User: The target is the small subunit of molybdopterin converting factor from Acinetobacter.

Target sequence: MSEIRFEFYGRLASLADRPSIDLATTFPIRLQDALTHLAEQLPQIHDNLERCACAVGDQLVHRDLMIHEQMTIALLPPVTGG

Starting antibody Fv, each chain numbered sequentially: VH: EVKLEESGGGLVQPGGSMKLSCVASGIDISKEAVSWVRQSPEKGLEWVAEIQDKVDDYATHYAASVKGRFTISRDDSKSSVYLQMNNLRPEDTGIYYCTTLEYQFFYFKYWGQGTSLTVSS VL: DIVLTQSPASLAVSLGQRATISCRASESDSKINFPFMNWFQQRPGQPPKLLIYAASNLHSGVPARFSGSGSGTDFSLNIHPMEEDDTAMYFCQQMSFEGVTFGGGTKLEIK

Modelled complex:
Amino acid sequence: MSEIRFEFYGRLASLADRPSIDLATTFPIRLQDALTHLAEQLPQIHDNLERCACAVGDQLVHRDLMIHEQMTIALLPPVTGG
Amino acid sequence: EVKLEESGGGLVQPGGSMKLSCVASGIDISKEAVSWVRQSPEKGLEWVAEIQDKVDDYATHYAASVKGRFTISRDDSKSSVYLQMNNLRPEDTGIYYCTTLEYQFFYFKYWGQGTSLTVSS
Amino acid sequence: DIVLTQSPASLAVSLGQRATISCRASESDSKINFPFMNWFQQRPGQPPKLLIYAASNLHSGVPARFSGSGSGTDFSLNIHPMEEDDTAMYFCQQMSFEGVTFGGGTKLEIK
Repeated sequence: MSEIRFEFYGRLASLADRPSIDLATTFPIRLQDALTHLAEQLPQIHDNLERCACAVGDQLVHRDLMIHEQMTIALLPPVTGG
Repeated sequence: EVKLEESGGGLVQPGGSMKLSCVASGIDISKEAVSWVRQSPEKGLEWVAEIQDKVDDYATHYAASVKGRFTISRDDSKSSVYLQMNNLRPEDTGIYYCTTLEYQFFYFKYWGQGTSLTVSS
Repeated sequence: DIVLTQSPASLAVSLGQRATISCRASESDSKINFPFMNWFQQRPGQPPKLLIYAASNLHSGVPARFSGSGSGTDFSLNIHPMEEDDTAMYFCQQMSFEGVTFGGGTKLEIK
């Protein structure tokens, strides 16, 4: 299956009205381009996607990451005080 | 070049009020989450308050030690963030920095030079 | 609330030797098990300067003699080899959905 799973954390899950989504794509794809496609499918969170961190497992990743195979990417909204 | 410049600090008596300003240049402050962080010899660095941008509905959050006494606000048309401080206490004494959040890696990216506040009789 | 306990409070290290600073969090972030631990250097009269983000990532322009490690509740900053320019205060800092917390600081100086 040529898909990337995006998992929504914190407030992003309620804004997306789902805990995750599978993005159908072809590999390789740059993470930034995958996020652009995700924003097209979920336009209600377009601006929020520009303001989140991306993680694979326990590591934050740059949006320049090249994705070569199915993986799960956690989308983390701003971590703030209070 | 990005620059954050704090102002408005000084000497004030306990129970008094003071308003700090942070003016940004070289960056569009309207797209930034901004925090105030203070520093004293006794408590070290301490996060005080934050204000989010429009994307997160200008949400504000406060440290427990200042909640109810301090109010953070922003005026994006003036590229400015403010901290209104009421009912000041000696333990509020310190250097106050404004700083912005790096969204992709969760660290404070830009810092001002700080403005000094002294709360003393 | 997360409390960061930094140790030692003061450290003197000979030129060329290794300095190690520890930071212990009272608990992991309850919403995500992820190392949002940052390290800052602060010289007198200056604001904090980022060295390490997300436990182990070297910030742009920071010399490779700085490194970070750790996970869960135990984190450390290492400086090797120690240089005269490294005399400063060092702070750990955790970002979490529950708040922003700094360690108490470590004064590092040349022995």

Expert: All structures and binding changes here are computational predictions, unconfirmed by measurement.

User: Heavy-chain Gln104, in CDR-H3, rests against target Arg63. Does Gln104 to Met improve or worsen binding?

Expert: It is predicted to worsen it, so the starting design remains the incumbent. Met still meets Arg63, leaving the drop unexplained by contacts, though a polar amide may suit that charged neighbour better.

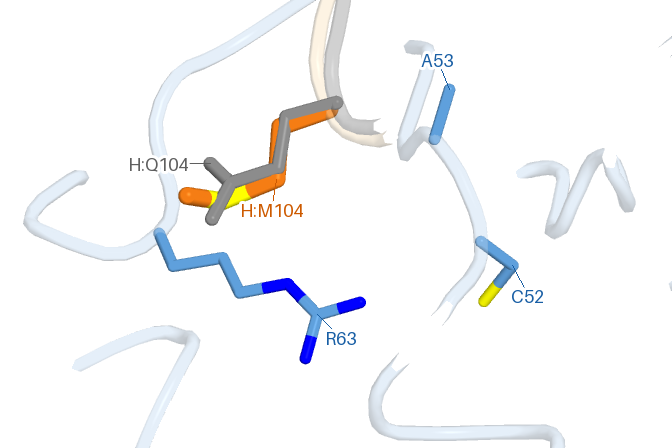
Heavy-chain Gln104 to Met beside target Cys52, Ala53 and Arg63, with the old side chain gray, the new one orange and target residues blue. In every panel, a dashed line is a polar contact in that particular model; the discussion ignores those that don't recur across predictions.

User: Heavy-chain Phe106 lies across target Ala53 and Leu76 through Val79, while light-chain Lys31 and Asn57 make no lasting contact. How do Phe106 to Ser, Lys31 to Tyr and Asn57 to Phe alter recognition?

Expert: Predicted recognition improves, and this mutant becomes the incumbent. Ser106 hydrogen-bonds to the backbone of target Val79, Tyr31 to that of target Gly10, and Phe57 covers target Leu60. Pairing exposed backbone and burying a leucine could both help, but no substitution can be credited separately.

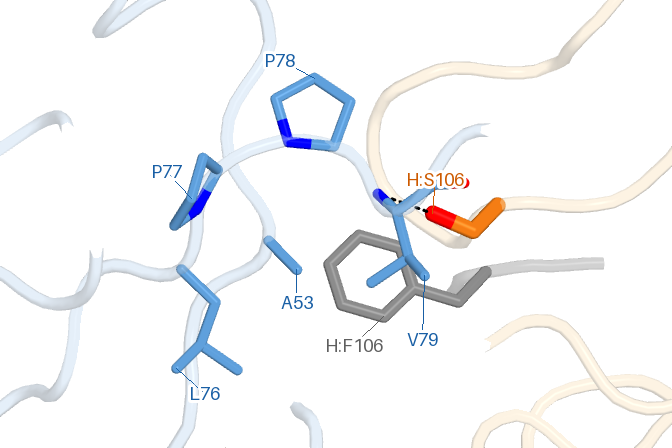
Heavy-chain Phe106 to Ser, with target Ala53 and Leu76 through Val79.

User: Heavy-chain Gln52, in CDR-H2, grazes target Thr80. Is complex formation favoured or disfavoured by Gln52 to Leu?

Expert: Neither in the prediction, so Gln52 stays. Leu also just brushes Thr80, probably too lightly for its chemistry to matter.

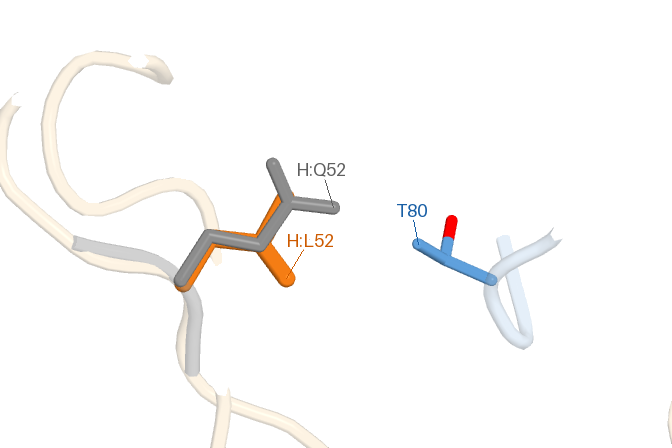
Heavy-chain Gln52 to Leu near target Thr80.

User: Heavy-chain Asp53 forms a salt bridge with target Arg51, and heavy-chain Asp56 with target Arg11 and Arg51. Light-chain Ile32 touches target Leu76. What is the impact of Asp53 to Asn, Asp56 to Thr and Ile32 to Val?

Expert: Negative, by prediction, and the incumbent stands. Asn53 and Thr56 only skim the target, while Val32 meets target Tyr9 instead of Leu76. Removing the acids that balance the arginines is the likeliest cost, although Val32 may contribute.

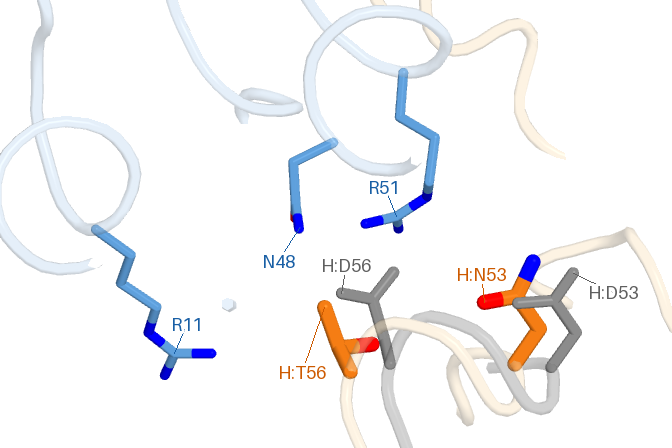
Heavy-chain Asp53 to Asn and Asp56 to Thr, with target Arg11, Asn48 and Arg51.

User: Suppose only light-chain Ile32, the CDR-L1 residue against target Leu76, changes. Does Ile32 to Tyr bind better or worse than the incumbent?

Expert: Better, in the model, and it is carried forward. Tyr32 keeps Leu76, adds target Tyr9 and hydrogen-bonds to the backbone of target Gly10. Light-chain Tyr31 now engages target Pro77. A large ring with a polar tip seems to suit this hydrophobic patch edged by backbone.

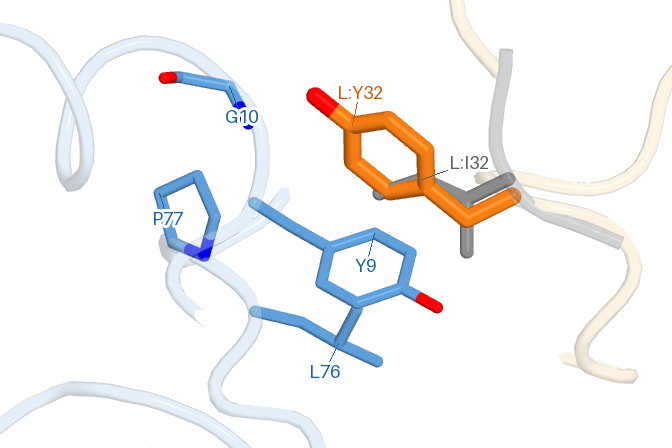
Light-chain Ile32 to Tyr, with target Tyr9, Gly10, Leu76 and Pro77.

User: Heavy-chain Gln104 now hydrogen-bonds to the backbone of target Glu50 as well as touching target Arg63. Any benefit from Gln104 to Gly?

Expert: None; it is a predicted liability and is dropped. Gly makes a backbone hydrogen bond with target Arg51 but loses both earlier contacts, and may loosen the loop. Since Met also fares worse, the position appears to want both reach and polarity.

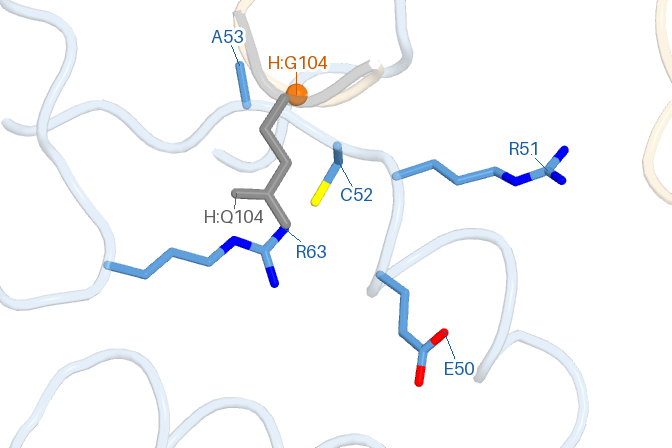
Heavy-chain Gln104 to Gly, with target Glu50 through Ala53 and Arg63.

User: Heavy-chain Ser106 sits against target Val79 and hydrogen-bonds to its backbone. Does Ser106 to Leu improve or worsen binding?

Expert: It sharply worsens predicted binding, so Ser stays. Leu touches target Pro78 but cannot make the hydrogen bond, and light-chain Met95 also loses Val79. A small polar group probably fits this backbone better than hydrophobic bulk.

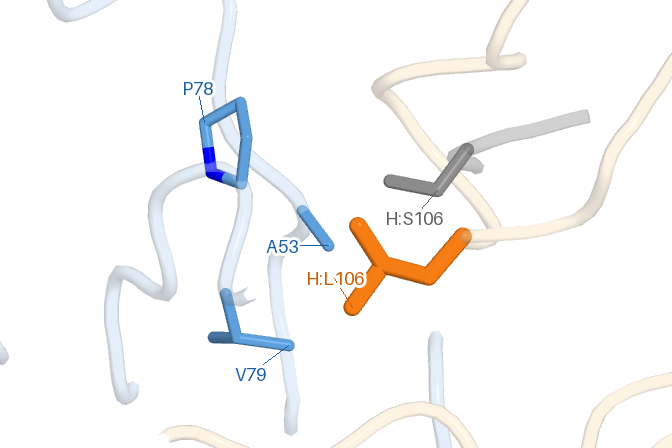
Heavy-chain Ser106 to Leu, with target Ala53, Pro78 and Val79.

User: Heavy-chain Ala33, in CDR-H1, has no consistent contact with the target. How does Ala33 to Leu alter recognition?

Expert: Modelled recognition improves, making this the incumbent. Leu33 reaches target Thr80, and heavy-chain Glu50 settles against target Gly81. The longer side chain likely fills a gap beside the target's C-terminal tail.

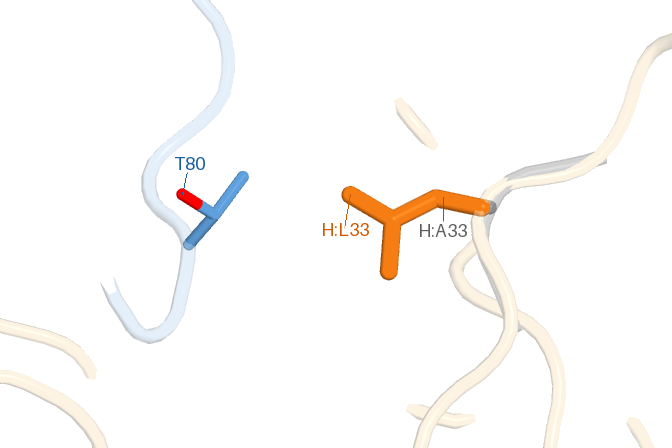
Heavy-chain Ala33 to Leu beside target Thr80.

User: Heavy-chain Val55 touches target Asp47 and Arg51, heavy-chain Tyr103 lies against target Arg51 and Pro78, and light-chain Gly99 grazes target Thr80 and Gly81. Do Val55 to Lys, Tyr103 to Glu and Gly99 to Asn favour complex formation?

Expert: It is computed to be strongly disfavoured, and none is kept. Lys55 forms a salt bridge with Asp47 and Glu103 with Arg51, but Asn99 makes no lasting contact and heavy-chain Leu33 loses Thr80. Exposed ion pairs may not repay the loss of an aromatic ring and snug tail packing.

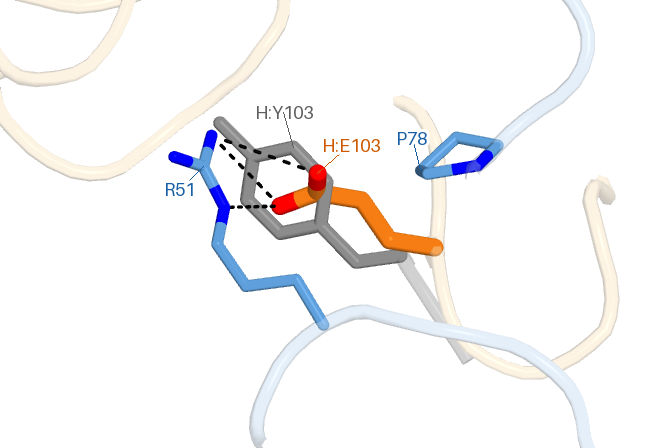
Heavy-chain Tyr103 to Glu, with target Arg51 and Pro78.

User: In the light chain, Tyr31 contacts target Pro77 and Val79, Phe57 covers target Leu60 and His62, and Gly99 skims the tail. What is the impact of Tyr31 to Gln, Phe57 to Arg and Gly99 to Tyr?

Expert: Strongly negative in the prediction, so the incumbent holds. Gln31 merely brushes target Gly10, and Tyr99 stays peripheral. Arg57 hydrogen-bonds to His62 and the Leu60 backbone, while light-chain Tyr53 loses its bond to His62. Lost aromatic packing is a plausible cause, though Gly99 changes too.

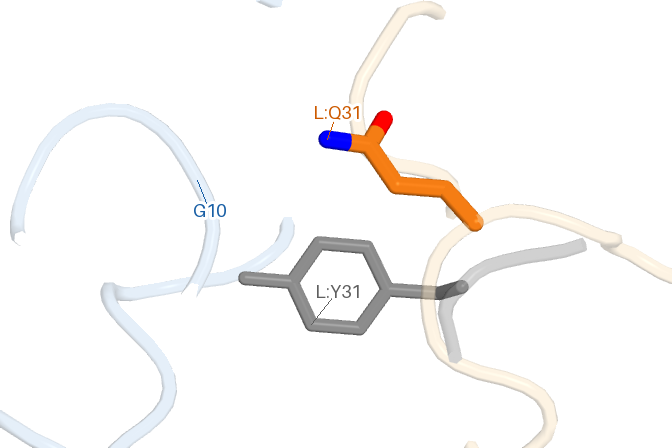
Light-chain Tyr31 to Gln near target Gly10, with the earlier binder superimposed on the new pose.

User: Heavy-chain Tyr103 touches target Arg51 and Pro78, heavy-chain Ser106 bonds to target Val79, and light-chain Tyr32 engages target Tyr9, Gly10 and Leu76. With Tyr103 to Leu, Ser106 to Asp and Tyr32 to Gly, is binding better or worse?

Expert: Worse, as modelled, and the mutant is set aside. Leu103 keeps both neighbours and Asp106 keeps the backbone hydrogen bond, but Gly32 loses touch altogether. That missing ring is the clearest suspect, although the tail contacts also rearrange.

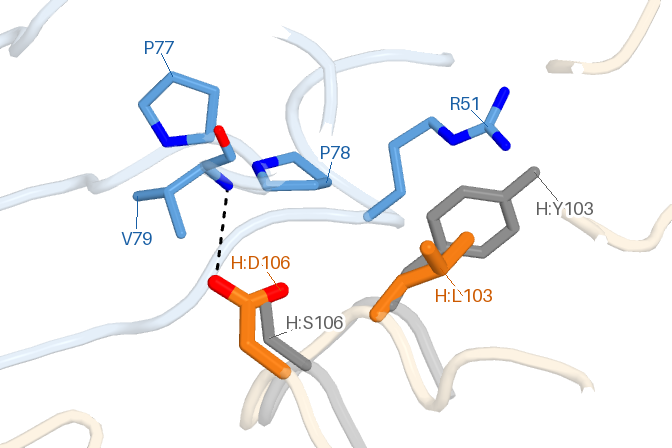
Heavy-chain Tyr103 to Leu and Ser106 to Asp, with target Arg51 and Pro77 through Val79.

User: In the heavy chain, Lys31 makes a backbone hydrogen bond with target Arg51, Asp53 pairs with that arginine, and Phe105 rests on target His62. Any benefit from Lys31 to Gln, Asp53 to Glu and Phe105 to Pro?

Expert: None; the predicted loss is large, and the incumbent remains. Gln31 loses contact, Glu53 preserves the salt bridge, and Pro105 meets target Leu60 instead. Heavy-chain Gln104 moves from target Arg63 to Cys52, suggesting that proline reshapes CDR-H3, but its share of the loss is unknown.

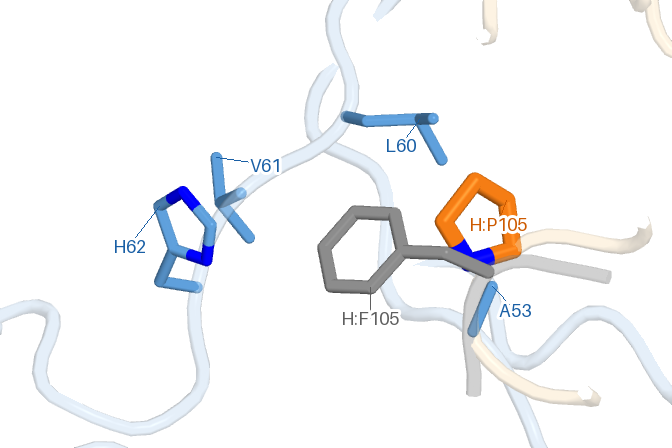
Heavy-chain Phe105 to Pro, with target Ala53 and Leu60 through His62.

User: Heavy-chain Asp53 pairs with target Arg51, light-chain framework Tyr53 hydrogen-bonds to target His62, and light-chain Phe57 covers target Leu60 and His62. Do Asp53 to Ser, Tyr53 to Arg and Phe57 to Leu improve or worsen binding?

Expert: They greatly worsen predicted binding and are discarded. Ser53 hardly reaches Arg51, and both new light-chain residues lose their hold on the target. Giving up charge pairing and aromatic cover together probably weakens two separate patches.

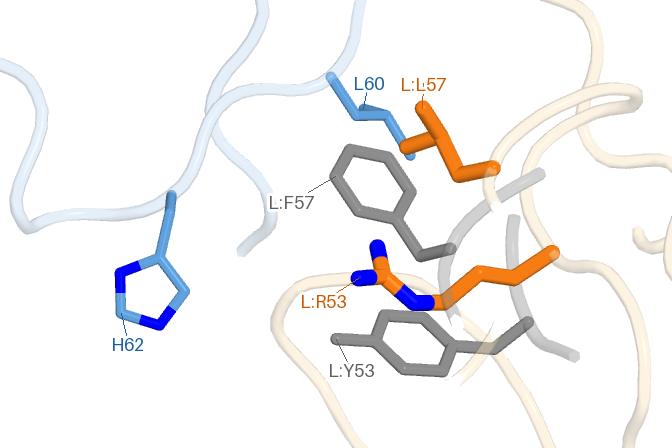
Light-chain Tyr53 to Arg and Phe57 to Leu, with target Leu60 and His62.

User: Heavy-chain Val55, in CDR-H2, lies against target Asp47 and Arg51. How does Val55 to Leu alter recognition?

Expert: Predicted recognition is essentially unchanged, so the incumbent keeps Val. Leu touches the same helical residues, and its extra carbon apparently adds little.

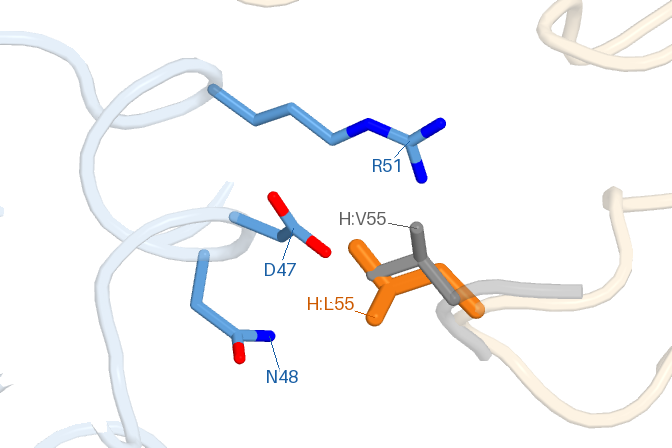
Heavy-chain Val55 to Leu, with target Asp47, Asn48 and Arg51.

User: Heavy-chain Leu33 touches target Thr80. Light-chain Tyr31 and Tyr32 pack around target Val79 and Leu76, bonding to the target backbone at Pro77 and Gly10 respectively. Do Leu33 to Pro, Tyr31 to His and Tyr32 to Phe favour complex formation?

Expert: The prediction strongly disfavours it, leaving the incumbent in place. Pro33 and His31 lose contact. Phe32 packs against target Tyr9, Leu76 and Pro77 but has no hydroxyl for Gly10. The lost reach and hydrogen bonds may all contribute.

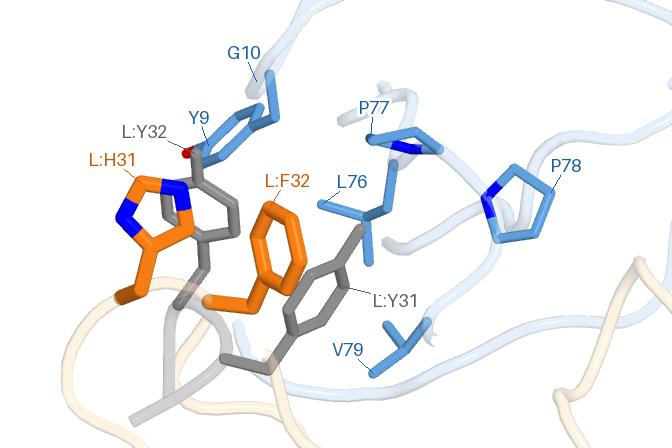
Light-chain Tyr31 to His and Tyr32 to Phe, with target Tyr9, Gly10 and Leu76 through Val79.

User: In the heavy chain, Val55 touches target Asp47 and Arg51, Asp56 pairs with target Arg11 and Arg51, and Lys109 makes no stable contact. What is the impact of Val55 to Leu, Asp56 to Glu and Lys109 to Glu?

Expert: Positive, by prediction, and this mutant becomes the incumbent. Leu55 adds target Asn48, Glu56 keeps only the Arg11 salt bridge, and Glu109 stays out of contact. Leu55 alone is neutral, so the gain presumably needs one or both of the other substitutions. The contacts do not clearly explain it, though added negative charge may complement the target's arginines.

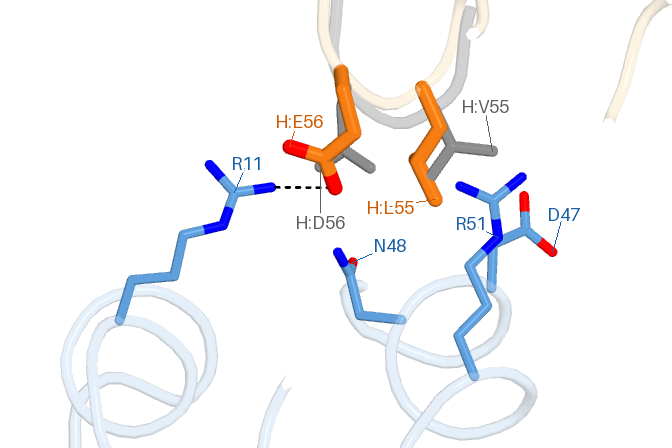
Heavy-chain Val55 to Leu and Asp56 to Glu, with target Arg11, Asp47, Asn48 and Arg51.

User: Which design is best overall, and what does this target want?

Expert: That last mutant is best, with a confidently modelled interface and far better predicted binding than the start. It carries heavy-chain Leu33, Leu55, Glu56, Ser106 and Glu109, and light-chain Tyr31, Tyr32 and Phe57.

Final sequence: VH: EVKLEESGGGLVQPGGSMKLSCVASGIDISKELVSWVRQSPEKGLEWVAEIQDKLEDYATHYAASVKGRFTISRDDSKSSVYLQMNNLRPEDTGIYYCTTLEYQFSYFEYWGQGTSLTVSS VL: DIVLTQSPASLAVSLGQRATISCRASESDSYYNFPFMNWFQQRPGQPPKLLIYAASFLHSGVPARFSGSGSGTDFSLNIHPMEEDDTAMYFCQQMSFEGVTFGGGTKLEIK

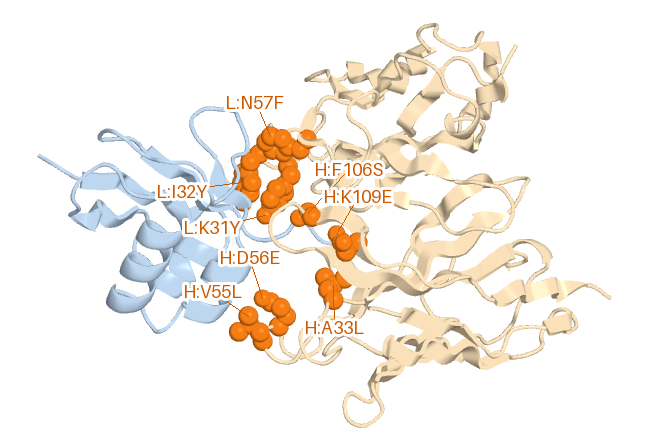
The final complex, with the target pale blue, the binder pale orange and side chains that differ from the start as orange spheres.

The predictions favour acids at heavy-chain 53 and 56, facing target Arg51 and Arg11, and aromatic rings over the hydrophobic surface. Light-chain Tyr31 and Tyr32 combine packing with backbone hydrogen bonds around target Tyr9, Gly10 and Leu76 through Val79. Light-chain Phe34, Phe36, Tyr53 and Phe57 and heavy-chain Phe105 cover the region around target Leu60 and His62, while heavy-chain Tyr103 spans target Arg51 and Pro78.

Single substitutions give the firmest evidence, favouring Tyr at light-chain 32, Leu at heavy-chain 33 beside target Thr80, polar Gln at heavy-chain 104, and small Ser at heavy-chain 106 against the target's Val79 backbone.

The predictions argue against Leu at heavy-chain 106 and against Met or Gly at heavy-chain 104. Less certainly, because these come in combinations, they discourage neutralising the acids, placing proline in the contacting loops, and trading aromatic packing for new salt bridges or hydrogen bonds.